# Shaping a nanobody against the UPF0178 protein EKK64_01225

The target is the UPF0178 protein EKK64_01225 from Pseudomonadota, or possibly one domain of it: MKIYIDADACPKPVKEVIFNIARKATHEIVFVTNQFINLPALPNIRLLQVANTLDAADDEIVKLVENGDLVISNDIPLASQAIEKGAEVITTSGKLFTAQNIKQQLAVRDLMTHLRDNLQITSHSKPFSSQDKRNFANAIQKWLSKKQYEYSTLTQVKKFNDGHDI

The binder is a nanobody with this starting sequence: QVQLQESGGGLVQAGGSLRLSCAASGRLTEDTVTGWFRQAPGKEREFVAAITYSGGKTNYADSVKGRFTISRDNAKNTVYLQMNSLKPEDTAVYYCAAVDISSPNGLDNYWGQGTQVTVSS

The target's site includes helical residues between Gln104 and Leu119, a patch formed by Asn74, Ile76, Thr91, Lys95 and Phe97, and a loop from Ile121 to Lys126. Numbering is sequential along each chain, without an antibody scheme.

All structures and binding effects here are computed predictions, not laboratory measurements. Each mutant is made from and compared with the template, the best design so far.

## Mutant 1

Problem. The binder's CDR2 residue Asn59 lies against target Asn118 and Leu119. What does Asn59 to Ile do?

Solution. Predicted affinity is about unchanged. Isoleucine contacts target His114, Leu115 and Leu119, while binder Lys57 loses its hydrogen bond to the Leu119 backbone. Gain and loss may cancel.

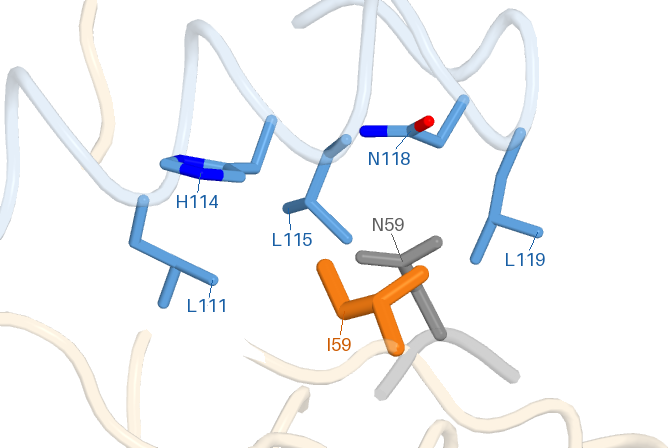
Asn59 to Ile near target His114, Leu115, Asn118 and Leu119, with the old side chain gray, the new one orange and the target blue. Dashes in these pictures mark polar contacts in a single prediction; the text goes by what most predictions agree on, which may be fewer bonds.

## Mutant 2

Problem. In the binder's CDR3, Val99 rests on target Val108 and Leu111, and Gly106 grazes Val108 and Met112. What follows from Val99 to Gly with Gly106 to Asn?

Solution. This mutant is expected to be a far weaker binder. No reliable bound arrangement emerges. Removing a hydrophobic side chain or crowding the glycine's position could each be responsible.

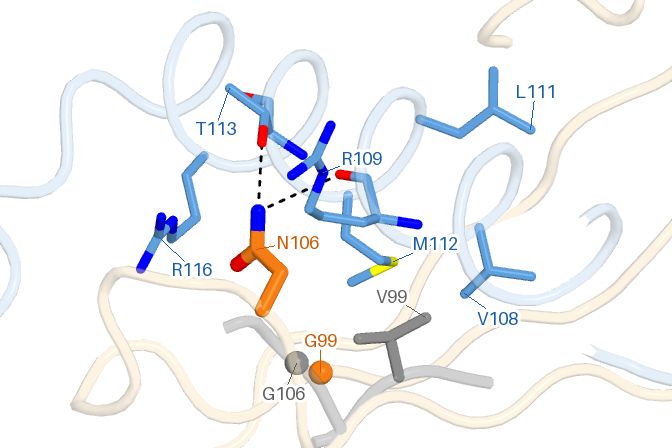
Val99 to Gly and Gly106 to Asn near target Val108, Leu111 and Met112.

## Mutant 3

Problem. The binder's Ser102 makes a backbone hydrogen bond with target Lys126, and its Leu107 touches target Asn74, Ile76 and Phe97. How do the CDR3 changes Ser102 to Phe and Leu107 to Thr fare?

Solution. Together they are predicted to weaken binding. Phenylalanine meets target His124 and Lys126, and threonine meets Ile76, Thr91 and Phe97. Despite new contacts elsewhere, binder residues 101 and 102 lose their backbone bonds to the target loop, a plausible cost.

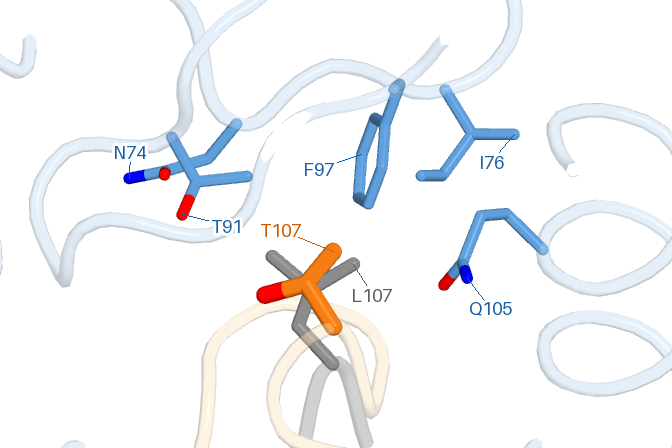
Leu107 to Thr near target Asn74, Ile76, Thr91 and Phe97.

## Mutant 4

Problem. The binder's Ile101, in CDR3, presses on target Met112 and forms a backbone hydrogen bond with His124. Does Ile101 to Leu matter?

Solution. Predicted affinity rises, and this becomes the template. Leucine keeps both interactions. Binder Glu44 gains a salt bridge with target Lys103, and the binder's Asn105 backbone bonds to target Ser123. Moving the side chain's branch away from the backbone may let the loop settle better.

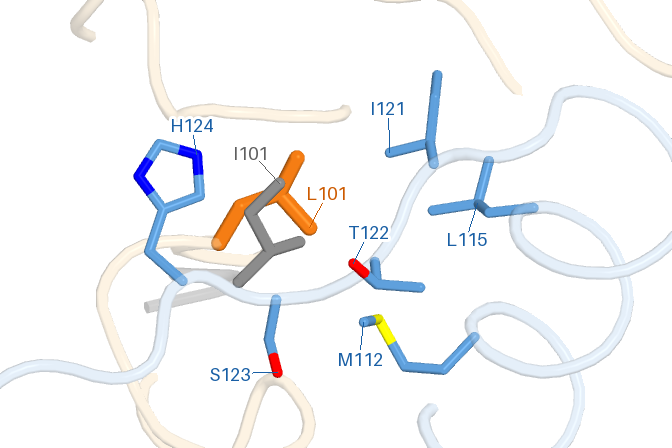
Ile101 to Leu near target Met112, Ser123 and His124.

## Mutant 5

Problem. The binder's Thr52, in CDR2, only brushes target Ile121, while its Leu101 engages Met112 and His124. What comes of Thr52 to Val with Leu101 to Phe?

Solution. The pair is predicted to weaken binding greatly. Both new residues contact target Ile121, and phenylalanine still reaches Met112. However, the backbone bond to His124 disappears, and binder Asn105 switches from target Ser123 to Asn74. The ring may displace the loop, though the valine could contribute.

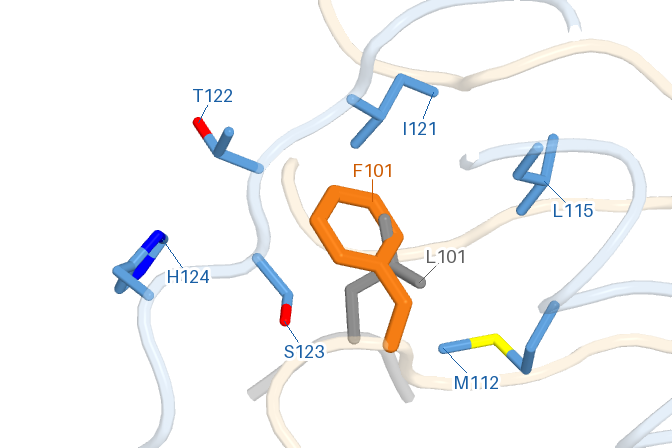
Leu101 to Phe near target Met112, Ile121 and His124.

## Mutant 6

Problem. The binder's Asp31, in CDR1, now just skims target His124. Its CDR3 residue Asn109 hydrogen-bonds to target Gln105 and touches Val108. What about Asp31 to Ser with Asn109 to Gln?

Solution. Predicted affinity falls sharply, and the binder's placement becomes uncertain. The longer amide might overshoot target Gln105, but neither change is isolated.

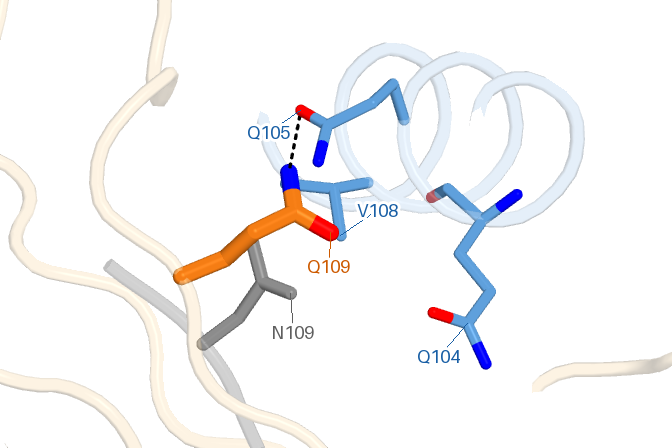
Asn109 to Gln near target Gln104, Gln105 and Val108.

## Mutant 7

Problem. The binder's Asn59 now hydrogen-bonds to target His114 beside Asn118 and Leu119, and its CDR3 residue Pro104 hardly reaches Ser123. What happens with Asn59 to Asp and Pro104 to Leu?

Solution. The mutant is expected to be a stronger binder, and both changes enter the template. Aspartate hydrogen-bonds to target Asn118, leucine reaches Asn74 and Ser125, and binder Ser102 regains its backbone bond with target Lys126. Either the new polar pairing or the added packing could explain the gain.

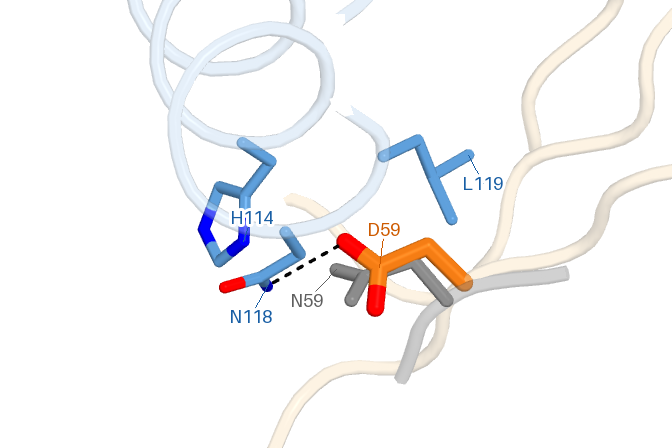
Asn59 to Asp near target His114, Asn118 and Leu119.

## Mutant 8

Problem. The binder's Val99 sits on target Val108 and Leu111. What is the effect of Val99 to Pro?

Solution. Predicted affinity falls steeply. Proline keeps both partners and adds target Met112, so the contacts do not explain it. Its constrained backbone and missing amide hydrogen may distort the base of CDR3.

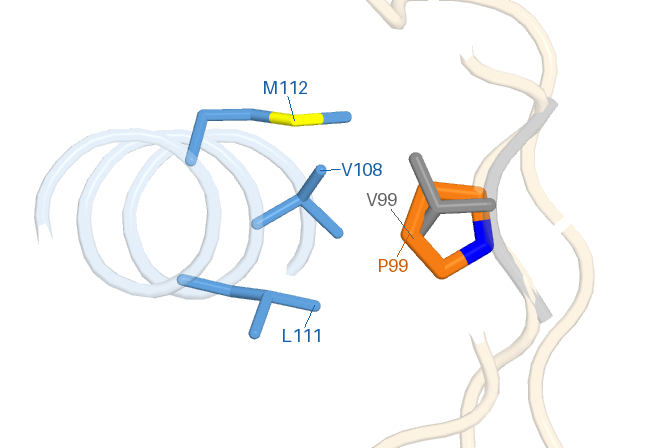
Val99 to Pro near target Val108, Leu111 and Met112.

## Mutant 9

Problem. The binder's Leu107 occupies the patch at target Asn74, Ile76 and Phe97. How does Leu107 to Tyr compare?

Solution. Predicted binding holds about level, so the template stays. Tyrosine adds contact with target Thr91 and a hydrogen bond to the Asn74 backbone. The cost of burying its hydroxyl may offset these.

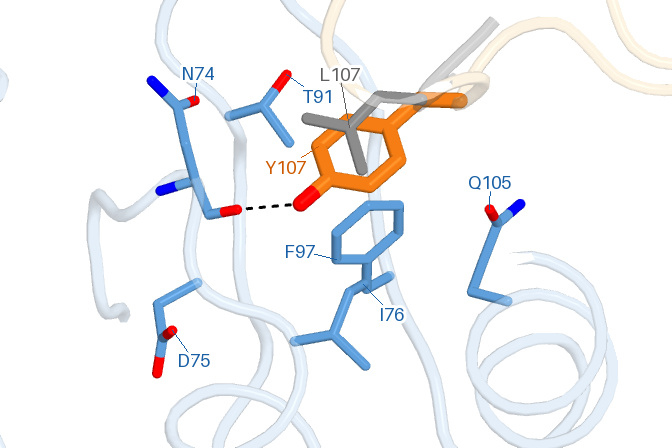
Leu107 to Tyr near target Asn74, Ile76, Thr91 and Phe97.

## Mutant 10

Problem. The binder's Leu101 touches target Met112 and pairs with the His124 backbone. What does Leu101 to Thr do?

Solution. It is predicted to weaken binding. Both interactions survive, and binder Asp100 even gains a salt bridge with target Lys126. Threonine is smaller, more polar and branched like isoleucine, so it probably suits Met112 less well than leucine does.

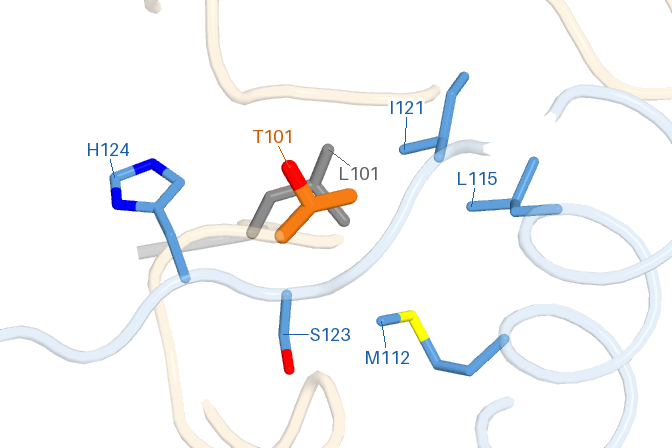
Leu101 to Thr near target Met112, Leu115 and His124.

## Mutant 11

Problem. The binder's Leu107 still contacts target Asn74, Ile76 and Phe97. What follows from Leu107 to Phe?

Solution. This change is predicted to strengthen binding and joins the template. The ring keeps those partners and adds target Thr91, although binder Ser102 loses hold of target Lys126. Phenylalanine probably fills the patch as tyrosine does, without a hydroxyl to bury.

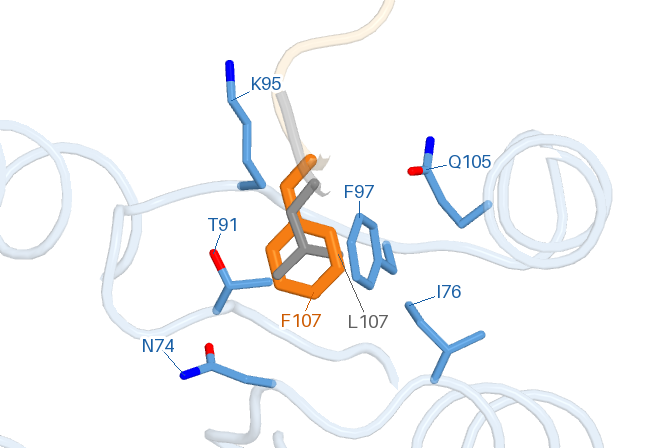
Leu107 to Phe near target Asn74, Ile76, Thr91 and Phe97.

## Mutant 12

Problem. The binder's Phe107 covers target Asn74, Ile76, Thr91 and Phe97. How does Phe107 to Ala fare?

Solution. The result is expected to be a weaker binder. Alanine only grazes target Lys95 and Gln105, its methyl group apparently too short to reach the patch.

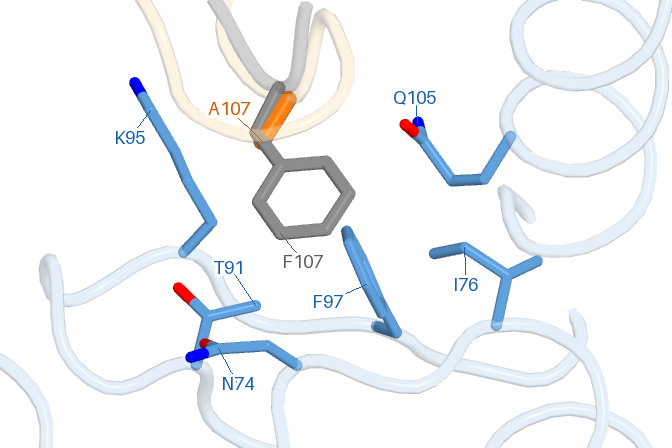
Phe107 to Ala near target Ile76, Lys95, Phe97 and Gln105.

## Mutant 13

Problem. The binder's Asp31 now lies against target His124 and hydrogen-bonds to it. What comes of Asp31 to Tyr?

Solution. Predicted affinity stays much the same, and the change is not kept. Tyrosine touches the histidine without the hydrogen bond, so ring packing may substitute for it.

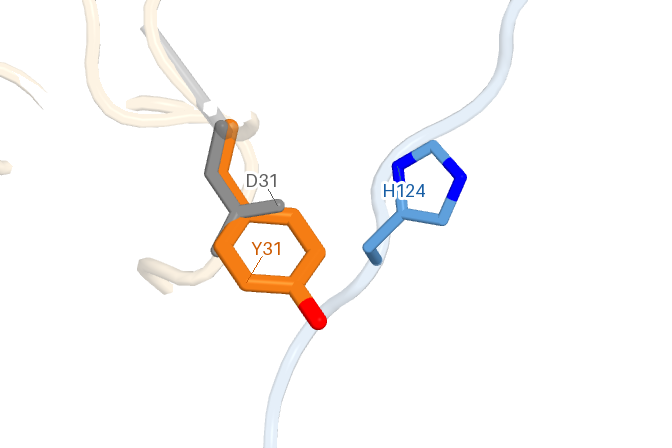
Asp31 to Tyr beside target His124.

## Mutant 14

Problem. The binder's Phe107 rests on target Asn74, Ile76, Thr91 and Phe97. What happens with Phe107 to Gly?

Solution. Predicted affinity falls a long way. Only a faint contact with target Lys95 remains. Glycine vacates the patch and may also loosen CDR3, which would explain a larger loss than with alanine.

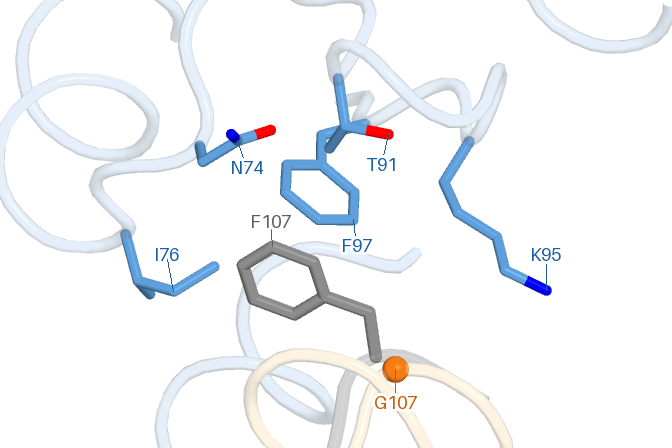
Phe107 to Gly near target Ile76, Lys95 and Phe97.

## Mutant 15

Problem. The binder's Asp108, in CDR3, forms a salt bridge with target Lys95. What does Asp108 to Trp do?

Solution. It is predicted to weaken binding. Tryptophan lies against the lysine, but this packing apparently cannot replace the charge pairing.

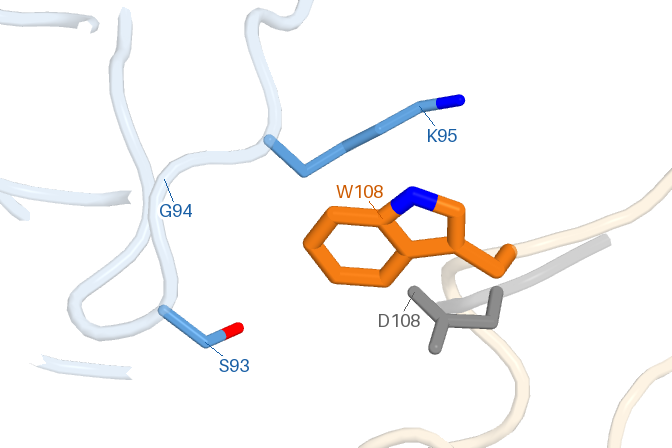
Asp108 to Trp near target Ser93, Gly94 and Lys95.

## Mutant 16

Problem. The binder's Ser103, in CDR3, scarcely touches target Ser123 and Ser125. Does Ser103 to Leu matter?

Solution. This mutant is expected to be a much weaker binder. The leucine finds no lasting partner. Binder Leu104 gains target Met112 and Ser123, the binder's Phe107 backbone bonds to target Gln105, and binder Val99 loses target Leu111. These shifts suggest that serine helps maintain the loop's shape.

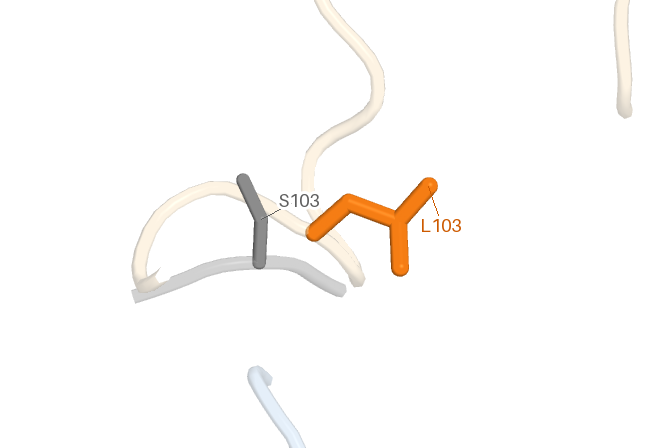
Ser103 to Leu, with no target residue near enough to be drawn.

## Mutant 17

Problem. The binder's Phe107 sits in the patch around target Ile76 and Phe97, and its Asn109 engages Gln105 and Val108. How do Phe107 to Thr and Asn109 to Asp fare together?

Solution. Predicted affinity falls sharply. Threonine moves to target Val108 and Met112. Aspartate keeps the asparagine's contacts and takes over the salt bridge to target Lys95 from binder Asp108. Leaving the patch probably hurts, as with alanine and glycine, but the aspartate's share is unknown.

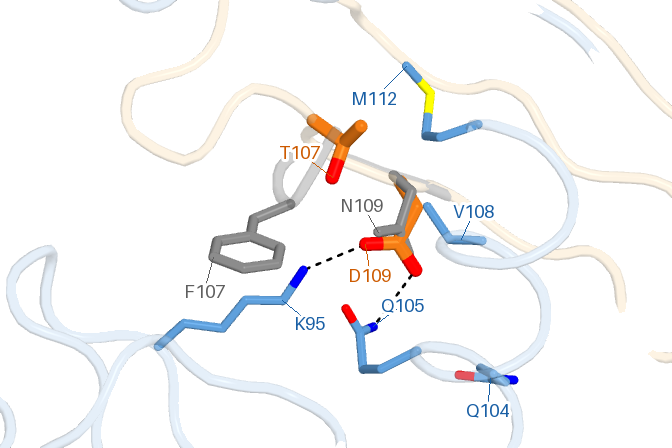
Phe107 to Thr and Asn109 to Asp, with the old binder laid onto the new pose, near target Lys95, Gln105, Val108 and Met112.

## The resulting design

Mutant 11 is the best overall and is expected to be a far stronger binder than the start. It carries Asn59 to Asp, Ile101 to Leu, Pro104 to Leu and Leu107 to Phe.

Its sequence is: QVQLQESGGGLVQAGGSLRLSCAASGRLTEDTVTGWFRQAPGKEREFVAAITYSGGKTDYADSVKGRFTISRDNAKNTVYLQMNSLKPEDTAVYYCAAVDLSSLNGFDNYWGQGTQVTVSS

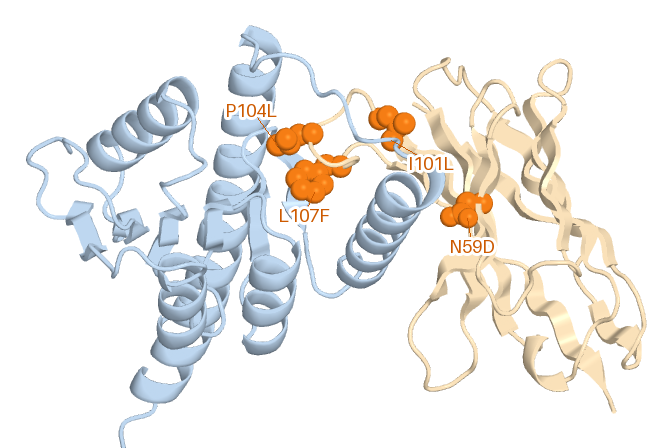
The final complex, with the target pale blue, the binder pale orange and the changed side chains as orange spheres.

## What this target wants

The predictions favor hydrophobic cover over the target's helical surface, supplied by binder Val33, Phe37, Phe47, Val99, Leu101 and Trp111, of which only 99 and 101 were varied. At binder position 101 they favor leucine against target Met112, with the backbone bonded to His124. At 107 they favor a large nonpolar side chain, phenylalanine above all, against target Ile76, Thr91 and Phe97.

Among polar contacts, they favor binder Asp108 opposite target Lys95. Binder Asn109 bonds to target Gln105, though it was never changed alone. Binder Asp59 and Leu104 are favored as a pair, while position 31 tolerates tyrosine.

The predictions argue against small residues at binder position 107, proline at 99, threonine at 101, leucine at 103 and tryptophan at 108. Added contacts seem to help only when CDR3 keeps a shape that fits the site.